# Mutating a nanobody against a DUF3297 family protein

The target, a DUF3297 family protein from Oceanospirillaceae (possibly one domain of it): MSDSKPELPNHLSINPRSPHYVEACFEFDIGIRFKGKERTDVEEYNISEGWVKVASPTAKDRFGRPLLMKLKGEVEAFYK

The starting nanobody: QVQLQESGGGLVQPGGSLRLSCAASGSTFNIYNEGWYRQAPGKQRELVAAITYDGEEYYADSVKGRFTISRDNAKNTVYLQMNSLKPEDTAVYYCTARASSFRRNYWGQGTQVTVSS

In silico complex, binder last:
Amino acid sequence: MSDSKPELPNHLSINPRSPHYVEACFEFDIGIRFKGKERTDVEEYNISEGWVKVASPTAKDRFGRPLLMKLKGEVEAFYK
Amino acid sequence: QVQLQESGGGLVQPGGSLRLSCAASGSTFNIYNEGWYRQAPGKQRELVAAITYDGEEYYADSVKGRFTISRDNAKNTVYLQMNSLKPEDTAVYYCTARASSFRRNYWGQGTQVTVSS
């Protein structure tokens, strides 16, 4: 009974420092669909607020870290 | 797939040092996050240290100032330098990696660290 996949939360981050990081979810592969299309570059999502954060492949902040870009739109999260 | 192999554990006296290594093999081109967890008998597994793909480092409060995580991308290897070891650091240490953003974590088999006089 306790061995089933956890429900994917409304808000989830891949960053272990984030309060929205849930380790148990990452025992399984997770897919994210944004505006109906699967994306593989999402680092954080919120379903009810309707956004994802993605790392820019080329843009960096002043510390050399990839900029995170918040994109507004419909979000679906699912186990693969 | 990614395979992870830990090494460097062992028995050490309080105040001593160990360096753990985690060698990654397989499809390692897109490693996004790597970390070290530990689990002592009868306790929950806890995050010890982590390093993101952009180099940001995280440490549990219990190890700050004593442990250092680092990565050698040429060798696909992550290190945990553990200094000033205490008996409460005794645990099995596991390395982890995630090969893409929301893919599952890969886990090593673990390496025992025992700190005892």
């Amino acid at each position: 009974m306790s061995d089933s996949k956890p429900e994917l939360p409304n808000h989830l981050s891949i960053n272990p420092r984030s309060p929205h990081y849930v380790e148990a979810c990452f025992e399984f592969d997770i897919g994210i669909r944004f505006k109906g299309k699967e994306r593989t570059d999402v680092e954080e999502y919120n379903i009810s607020e309707g956004w994802v954060k993605v790392a820019s492949p080329t843009a960096k902040d002043r510390f050399g870290r990839p900029l995170l870009m918040k994109l507004k739109g419909e979000v679906e999260a699912f186990y693969k | 797939q990614v395979q992870l192999q830990e090494s460097g554990g062992g028995l050490v006296q309080p105040g001593g040092s160990l360096r753990l290594s985690c060698a990654a093999s397989g499809s390692t081109f897109n490693i996004y996050n790597e970390g070290w967890y530990r689990q002592a008998p009868g306790k929950q597994r806890e995050l010890v240290a982590a390093i993101t793909y952009d180099g940001e480092e995280y440490y549990a409060d219990s190890v700050k100032g004593r442990f250092t995580i680092s990565r050698d991308n040429a060798k696909n290897t992550v290190y945990l330098q553990m200094n000033s070891l205490k008996p409460e650091d005794t645990a099995v240490y596991y390395c982890t990696a995630r090969a893409s953003s929301f893919r599952r974590n890969y886990w090593g088999q673990g390496t025992q660290v025992t700190v005892s006089s």

The target site includes strand residues Leu12, Ile30, Ile32 and Glu43 to Tyr45, helix residues Phe26 and Glu27, and loop residues such as Ile14 to Arg17 and Phe63 to Pro66. Numbering is sequential along each chain, with no antibody scheme applied.

All structures and binding effects here are computed, not measured. Each variant carries two binder mutations and is compared with the running best, initially the starting nanobody, which has no reliably modelled position on the target.

## F102W+R103Y

If you tried F102W+R103Y, what would you anticipate for binding?

Prediction: A decline. These CDR3 mutations enlarge one aromatic side chain and replace a positive charge with another ring. The binder docks convincingly neither before nor after, so contacts offer no explanation.

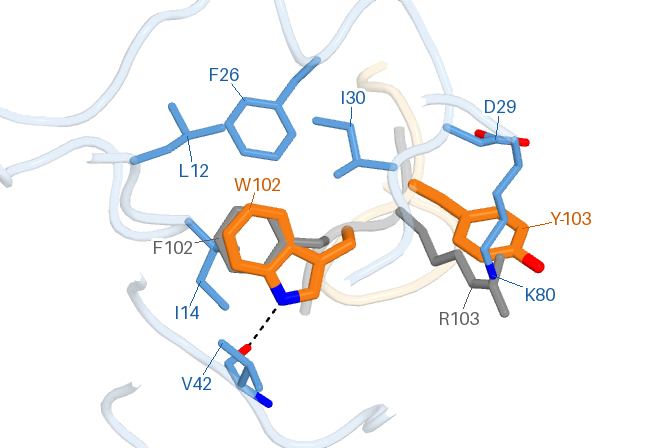
F102W+R103Y near target Leu12, Ile14, Phe26, Asp29 and Ile30, with old side chains gray, new ones orange and target residues blue. These views use one predicted model apiece and draw its polar contacts as dashes; the discussion ignores those that don't recur across predictions.

## E56D+F102L

Would E56D+F102L be considered affinity-maturing?

Prediction: No, it should erode affinity. The CDR2 acid gets shorter, while CDR3 position 102 stays hydrophobic but loses its ring. The binder's placement remains uncertain, and the variant is dropped.

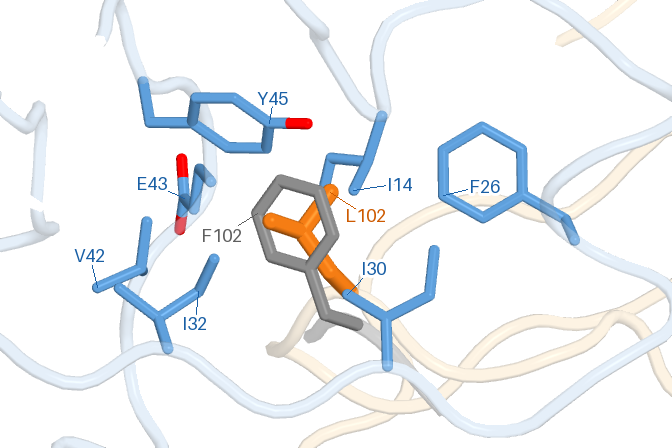
F102L with target Ile14, Phe26, Ile30, Ile32 and Val42.

## Y53W+F102L

Does the Y53W+F102L variant hold onto the target as well as the running best?

Prediction: No, it is expected to hold on less well. Leu102 now accompanies a larger aromatic in CDR2, again without a dependable pose. Leucine is common to both declines but is never tested alone.

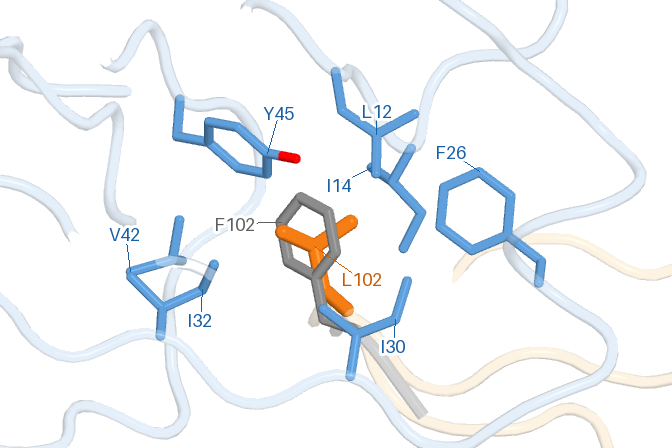
F102L with target Leu12, Ile14, Phe26, Ile30 and Tyr45.

## D54E+R104L

Might the D54E+R104L variant bind more poorly?

Prediction: Yes, poorer binding is expected. A CDR2 acid lengthens and a CDR3 arginine becomes hydrophobic. With no trustworthy interface to inspect, the cause is unclear.

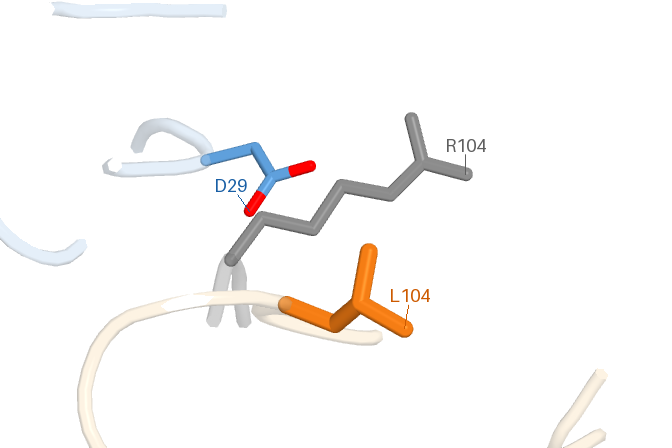
R104L beside target Asp29, with the old binder laid onto the new pose.

## E56D+S101P

Can E56D+S101P be regarded as beneficial for engaging the target?

Prediction: No, it looks inconsequential. A defined pose does appear. In CDR2, Asp56 packs and forms a salt bridge with target Arg65, while Pro101 in CDR3 rests against target Ile14, Asp41 and Glu43. Proline may stiffen the loop, but with no predicted gain, the starting nanobody stays the running best.

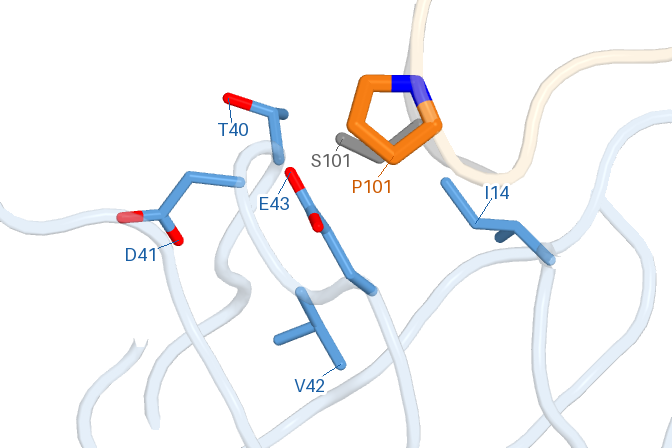
S101P with target Ile14, Thr40, Asp41, Val42 and Glu43.

## Y58W+R104Y

Is Y58W+R104Y worth synthesizing if my goal is tighter binding?

Prediction: No, it probably binds worse. It adds aromatic bulk to CDR2 and CDR3 and removes a positive charge, yet yields no credible docking from which to read a reason.

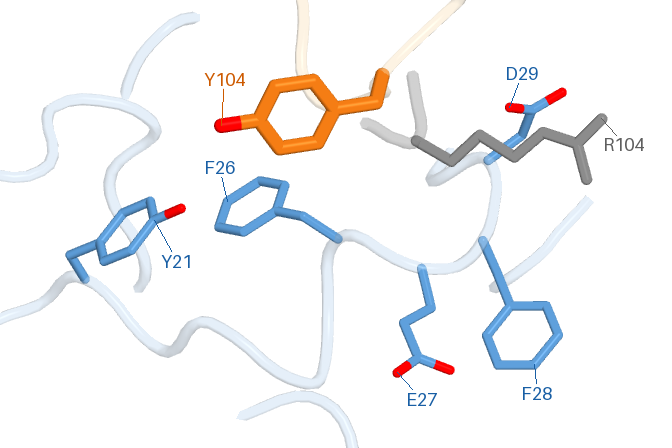
R104Y with target Tyr21, Phe26, Glu27, Phe28 and Asp29.

## E57Y+R98P

What outcome for binding would you anticipate from E57Y+R98P?

Prediction: A decline. CDR2 trades an acid for a ring, and CDR3 trades a flexible arginine for a proline that restricts the backbone. The pose is unresolved, so neither mutation can be singled out.

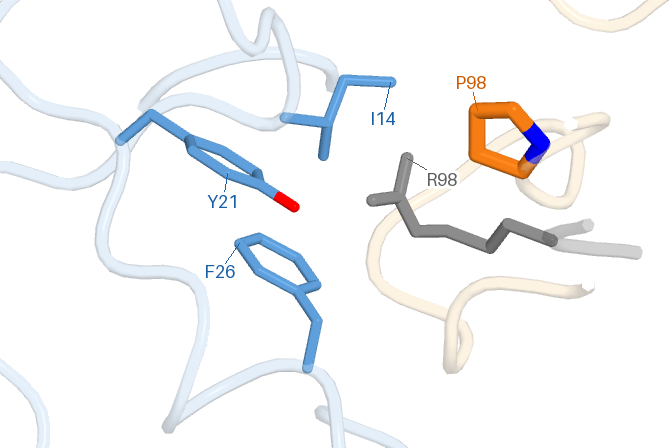
R98P with target Ile14, Tyr21 and Phe26.

## E56D+S101T

Would E56D+S101T count as an affinity-maturing change?

Prediction: No, modelled affinity falls. This variant differs from E56D+S101P only at CDR3 position 101, and it lacks that variant's defined pose. Alongside Asp56, proline therefore seems to suit the loop better than threonine.

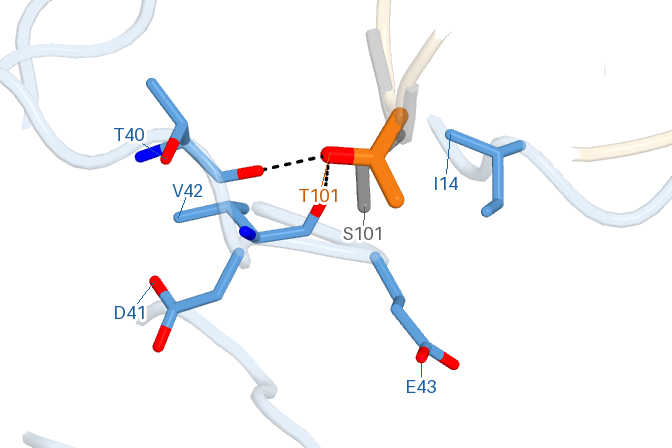
S101T with target Ile14, Thr40, Asp41, Val42 and Glu43.

## N33E+F102Y

Does the N33E+F102Y variant hold onto the target as well as before?

Prediction: Yes, and it should hold on far better. The binder now adopts a clear pose, with Glu33 in CDR1 forming a salt bridge to target Arg17.

Tyr102 in CDR3 nestles among target Leu12, Ile14, Phe26, Ile30, Ile32, Val42, Glu43 and Tyr45, a mostly hydrophobic pocket well suited to a ring. It hydrogen-bonds to the backbone of target Leu12 and Glu44, and its own backbone pairs with that of target Ile30. Either mutation could drive the gain, and both enter the new running best.

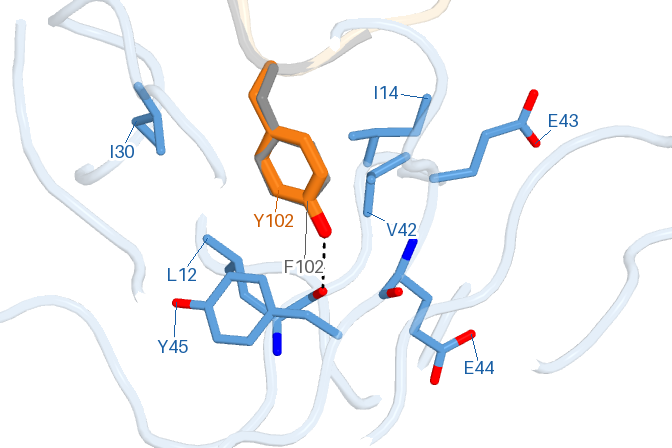
F102Y with target Leu12, Ile14, Ile30, Val42, Glu44 and Tyr45.

## T28I+Y102F

Might the T28I+Y102F variant be expected to bind more poorly?

Prediction: No; it should bind far better. Restoring Phe102 removes the hydroxyl and its hydrogen bonds, but the ring keeps its pocket and the backbone bond to target Ile30, and now also packs against target Glu44. Binder position 28, in CDR1, makes no lasting contact as either residue. Nearby, binder Tyr32 gains packing with target Ile14 and Asn15 and a hydrogen bond to Asn15.

The pocket may prefer a ring with no polar group to bury, though Ile28 could also help by shaping CDR1. This becomes the running best. It differs from the start only by T28I+N33E, so the tyrosine is not needed for a clear pose.

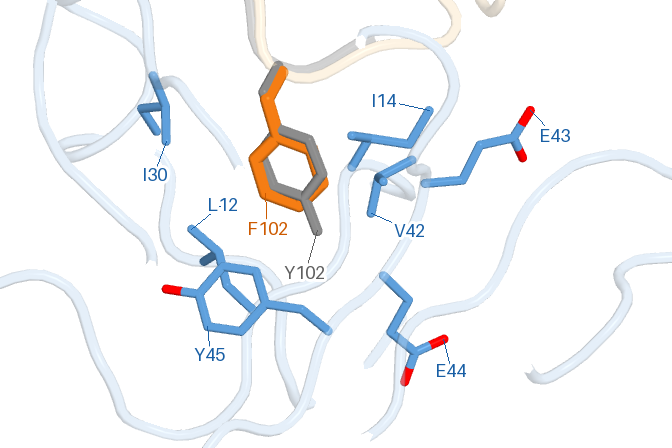
Y102F with target Leu12, Ile14, Ile30, Val42, Glu44 and Tyr45.

## D54T+N105T

Can D54T+N105T be regarded as beneficial for engaging the target?

Prediction: Yes, it is expected to help. In CDR2, Thr54 still packs against target Arg65 but gives up the aspartate's salt bridge. In CDR3, Thr105 keeps the backbone hydrogen bond to target Phe26 but loses the asparagine's bond to target Tyr21. Losing polar contacts does not explain a gain, though the lost ones are evidently dispensable. Both mutations are carried forward.

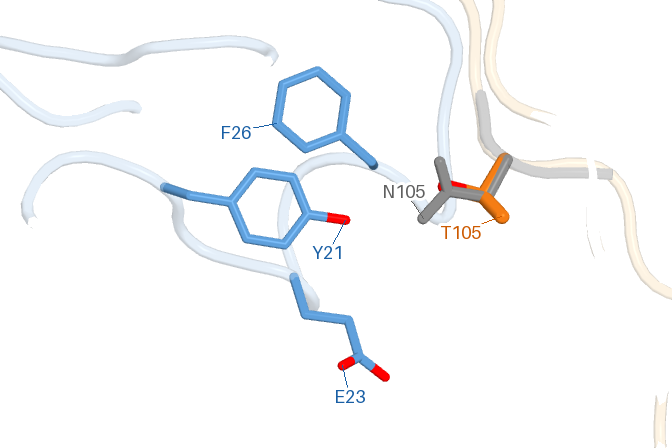
N105T with target Tyr21, Glu23 and Phe26.

## Y32R+T54S

Is Y32R+T54S worth making if I want tighter binding?

Prediction: No, it probably binds far worse. In CDR1, Arg32 forms a salt bridge with target Glu43, but the tyrosine's packing on target Ile14 and Asn15 and its hydrogen bond to Asn15 disappear. Ser54, a methyl group smaller than threonine, loses touch with target Arg65.

Binder Glu56 gains packing with that arginine, and binder Arg98 bonds to the backbone of target Ile14. These additions apparently cannot replace the lost fit, and the running best stands.

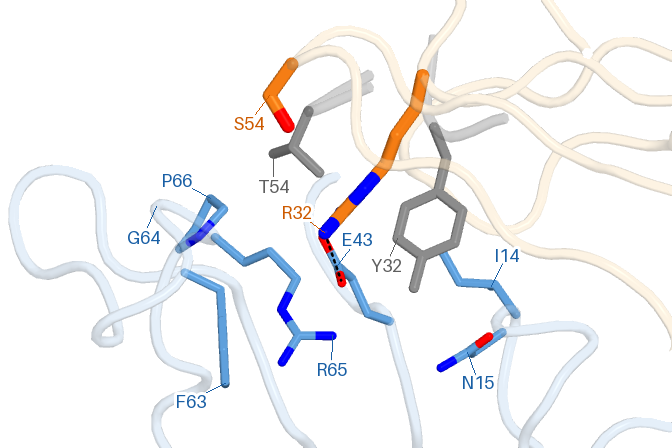
Y32R+T54S with target Ile14, Asn15, Glu43 and Arg65.

## A50Y+R98F

If you tried A50Y+R98F, what would you expect for binding?

Prediction: A large decline. In the running best, Ala50 in CDR2 only grazes target Arg17, and Arg98 in CDR3 lies against target Phe26. With rings at both positions, the binder can no longer be placed reliably. Crowding is plausible, but no contacts are available to confirm it.

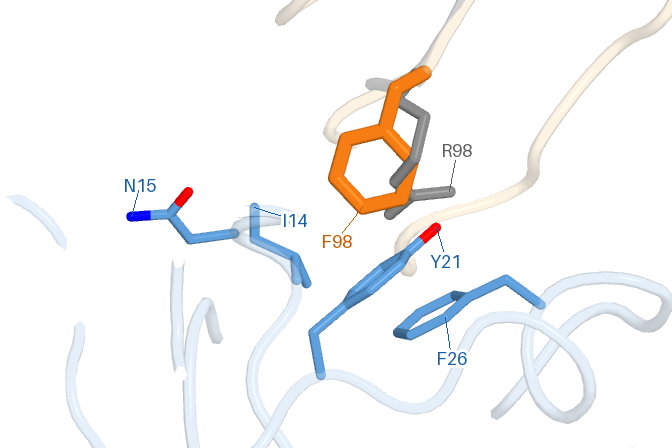
R98F near target Ile14, Asn15, Tyr21 and Phe26, with the variant laid onto the earlier design's pose.

## E33D+Y53E

Would E33D+Y53E mature the binder's affinity?

Prediction: No, computed affinity drops sharply. The shorter Asp33 keeps the salt bridge to target Arg17 but loses glutamate's packing on target Pro16. In CDR2, Glu53 makes no persistent contact where tyrosine rested on target Pro66. Binder Arg98 also leaves target Phe26 for Pro16 and the Ile14 backbone. Keeping the charge pair seems insufficient when the surrounding packing changes.

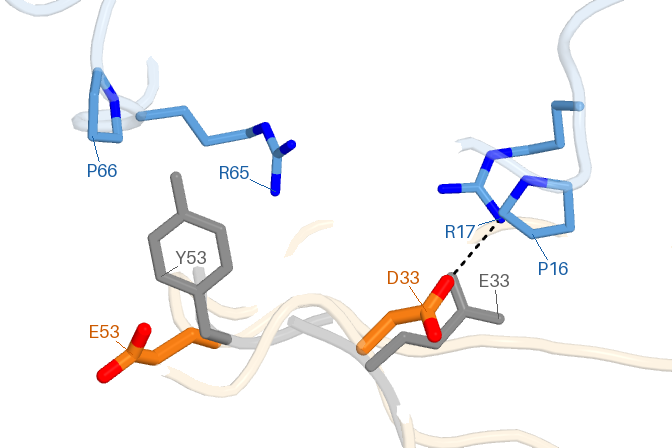
E33D+Y53E with target Pro16, Arg17, Arg65 and Pro66.

## Y58D+R103K

Does the Y58D+R103K variant still grip the target as well as before?

Prediction: No, its modelled grip is much weaker. CDR2 position 58 exchanges tyrosine's packing against target Arg17 for a salt bridge with it. Lys103 in CDR3, like the arginine before it, merely brushes target Phe26 and Asp29.

The visible change is at 58, although the mutations are not separated. Target Arg17 already pairs with binder Glu33, so it may gain more from an aromatic face than from a second acid.

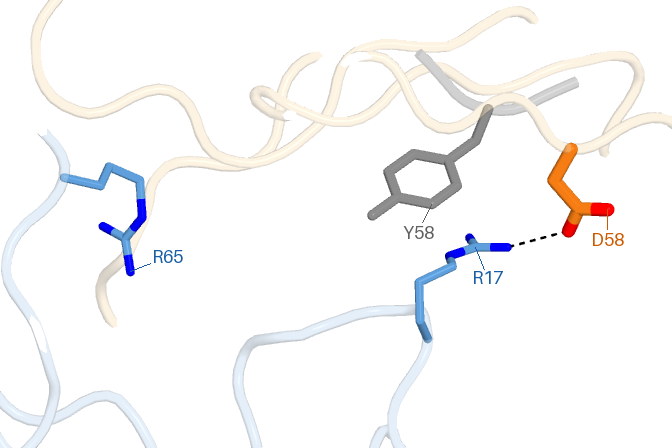
Y58D with target Arg17 and Arg65.

## Y53W+S101I

Might Y53W+S101I be expected to weaken binding?

Prediction: Yes, much poorer binding is expected. Trp53 retains contact with target Pro66 and adds Arg65. Ile101 presses on target Thr40 and Asp41, whereas serine only skimmed Ile14, Thr40 and Val42.

Elsewhere, binder Tyr32 loses its packing on target Ile14, and binder Arg104 loses its packing on target Glu27 and Asp29. The extra bulk may buy local contacts by displacing other parts of the interface.

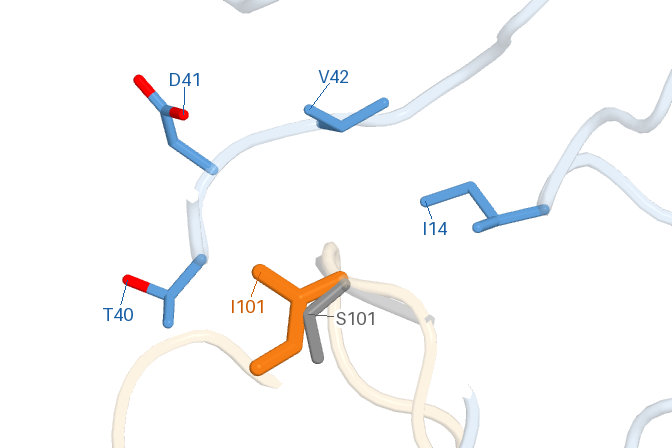
S101I with target Ile14, Thr40, Asp41 and Val42.

## A50S+S101R

Can A50S+S101R be regarded as helpful for engaging the target?

Prediction: No, it should be strongly detrimental. Ser50 loses alanine's faint contact with target Arg17. Arg101 packs against target Ile14, Asp41 and Glu43 and forms a salt bridge with Glu43.

Binder Tyr32 switches its hydrogen bond from target Asn15 to Glu43 and stops packing on Asn15, and binder Glu33 loses its bridge to target Arg17. Binder Leu47 and Glu56 gain packing with target Pro16 and Arg65, respectively. The rearrangement seems to cost more than it returns, and the variant is dropped.

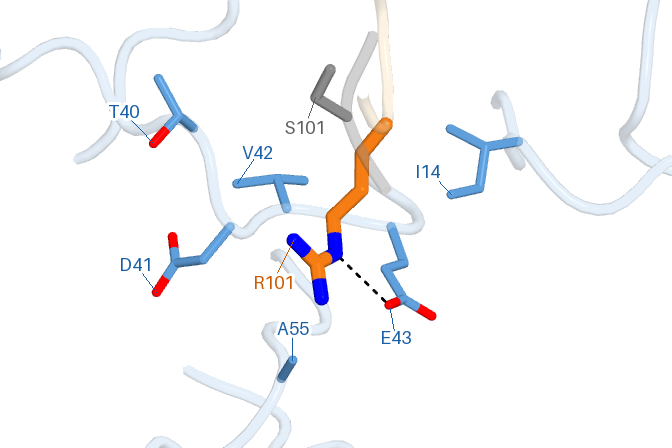
S101R with target Ile14, Asp41, Val42 and Glu43.

## The overall best design

The best design carries T28I+N33E+D54T+N105T. It has a confidently modelled interface and is predicted to bind far better than the start.

Its sequence: QVQLQESGGGLVQPGGSLRLSCAASGSIFNIYEEGWYRQAPGKQRELVAAITYTGEEYYADSVKGRFTISRDNAKNTVYLQMNSLKPEDTAVYYCTARASSFRRTYWGQGTQVTVSS

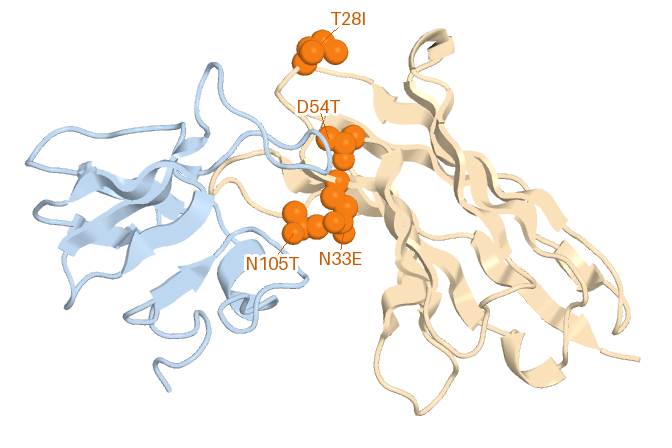
The whole final complex, with the target pale blue, the binder pale orange and side chains that differ from the start as orange spheres.

## What does this target want from a binder?

The predictions favor a nonpolar ring at binder position 102, with Phe102 filling the pocket around target Leu12, Ile14, Phe26, Ile30 and Ile32. Hydrogen bonds involving the backbone hold CDR3 alongside it, linking binder Phe102, Arg104 and Thr105 to target Ile30, Asp29 and Phe26, respectively. Binder Arg98 also packs on target Phe26.

At the target's Ile14 to Arg17 loop, they favor binder Tyr32 against Ile14 and Asn15, a full-length acid (Glu33) reaching Pro16 and Arg17, and an aromatic Tyr58 against Arg17. Binder Tyr53 and Thr54 supply packing on target Pro66 and Arg65. Salt bridges from binder Glu56 to target Arg65, and from framework Arg45 to target Glu23, complete the interface.

The predictions disfavor trading the tyrosines at binder positions 32, 53 and 58 for charges, even where a new salt bridge forms. In this pose they also favor keeping Ala50 and the small Ser101, and avoiding a ring at 98. Because mutations come in pairs, these preferences are inferences, but together they suggest preserving close packing before adding charge or bulk.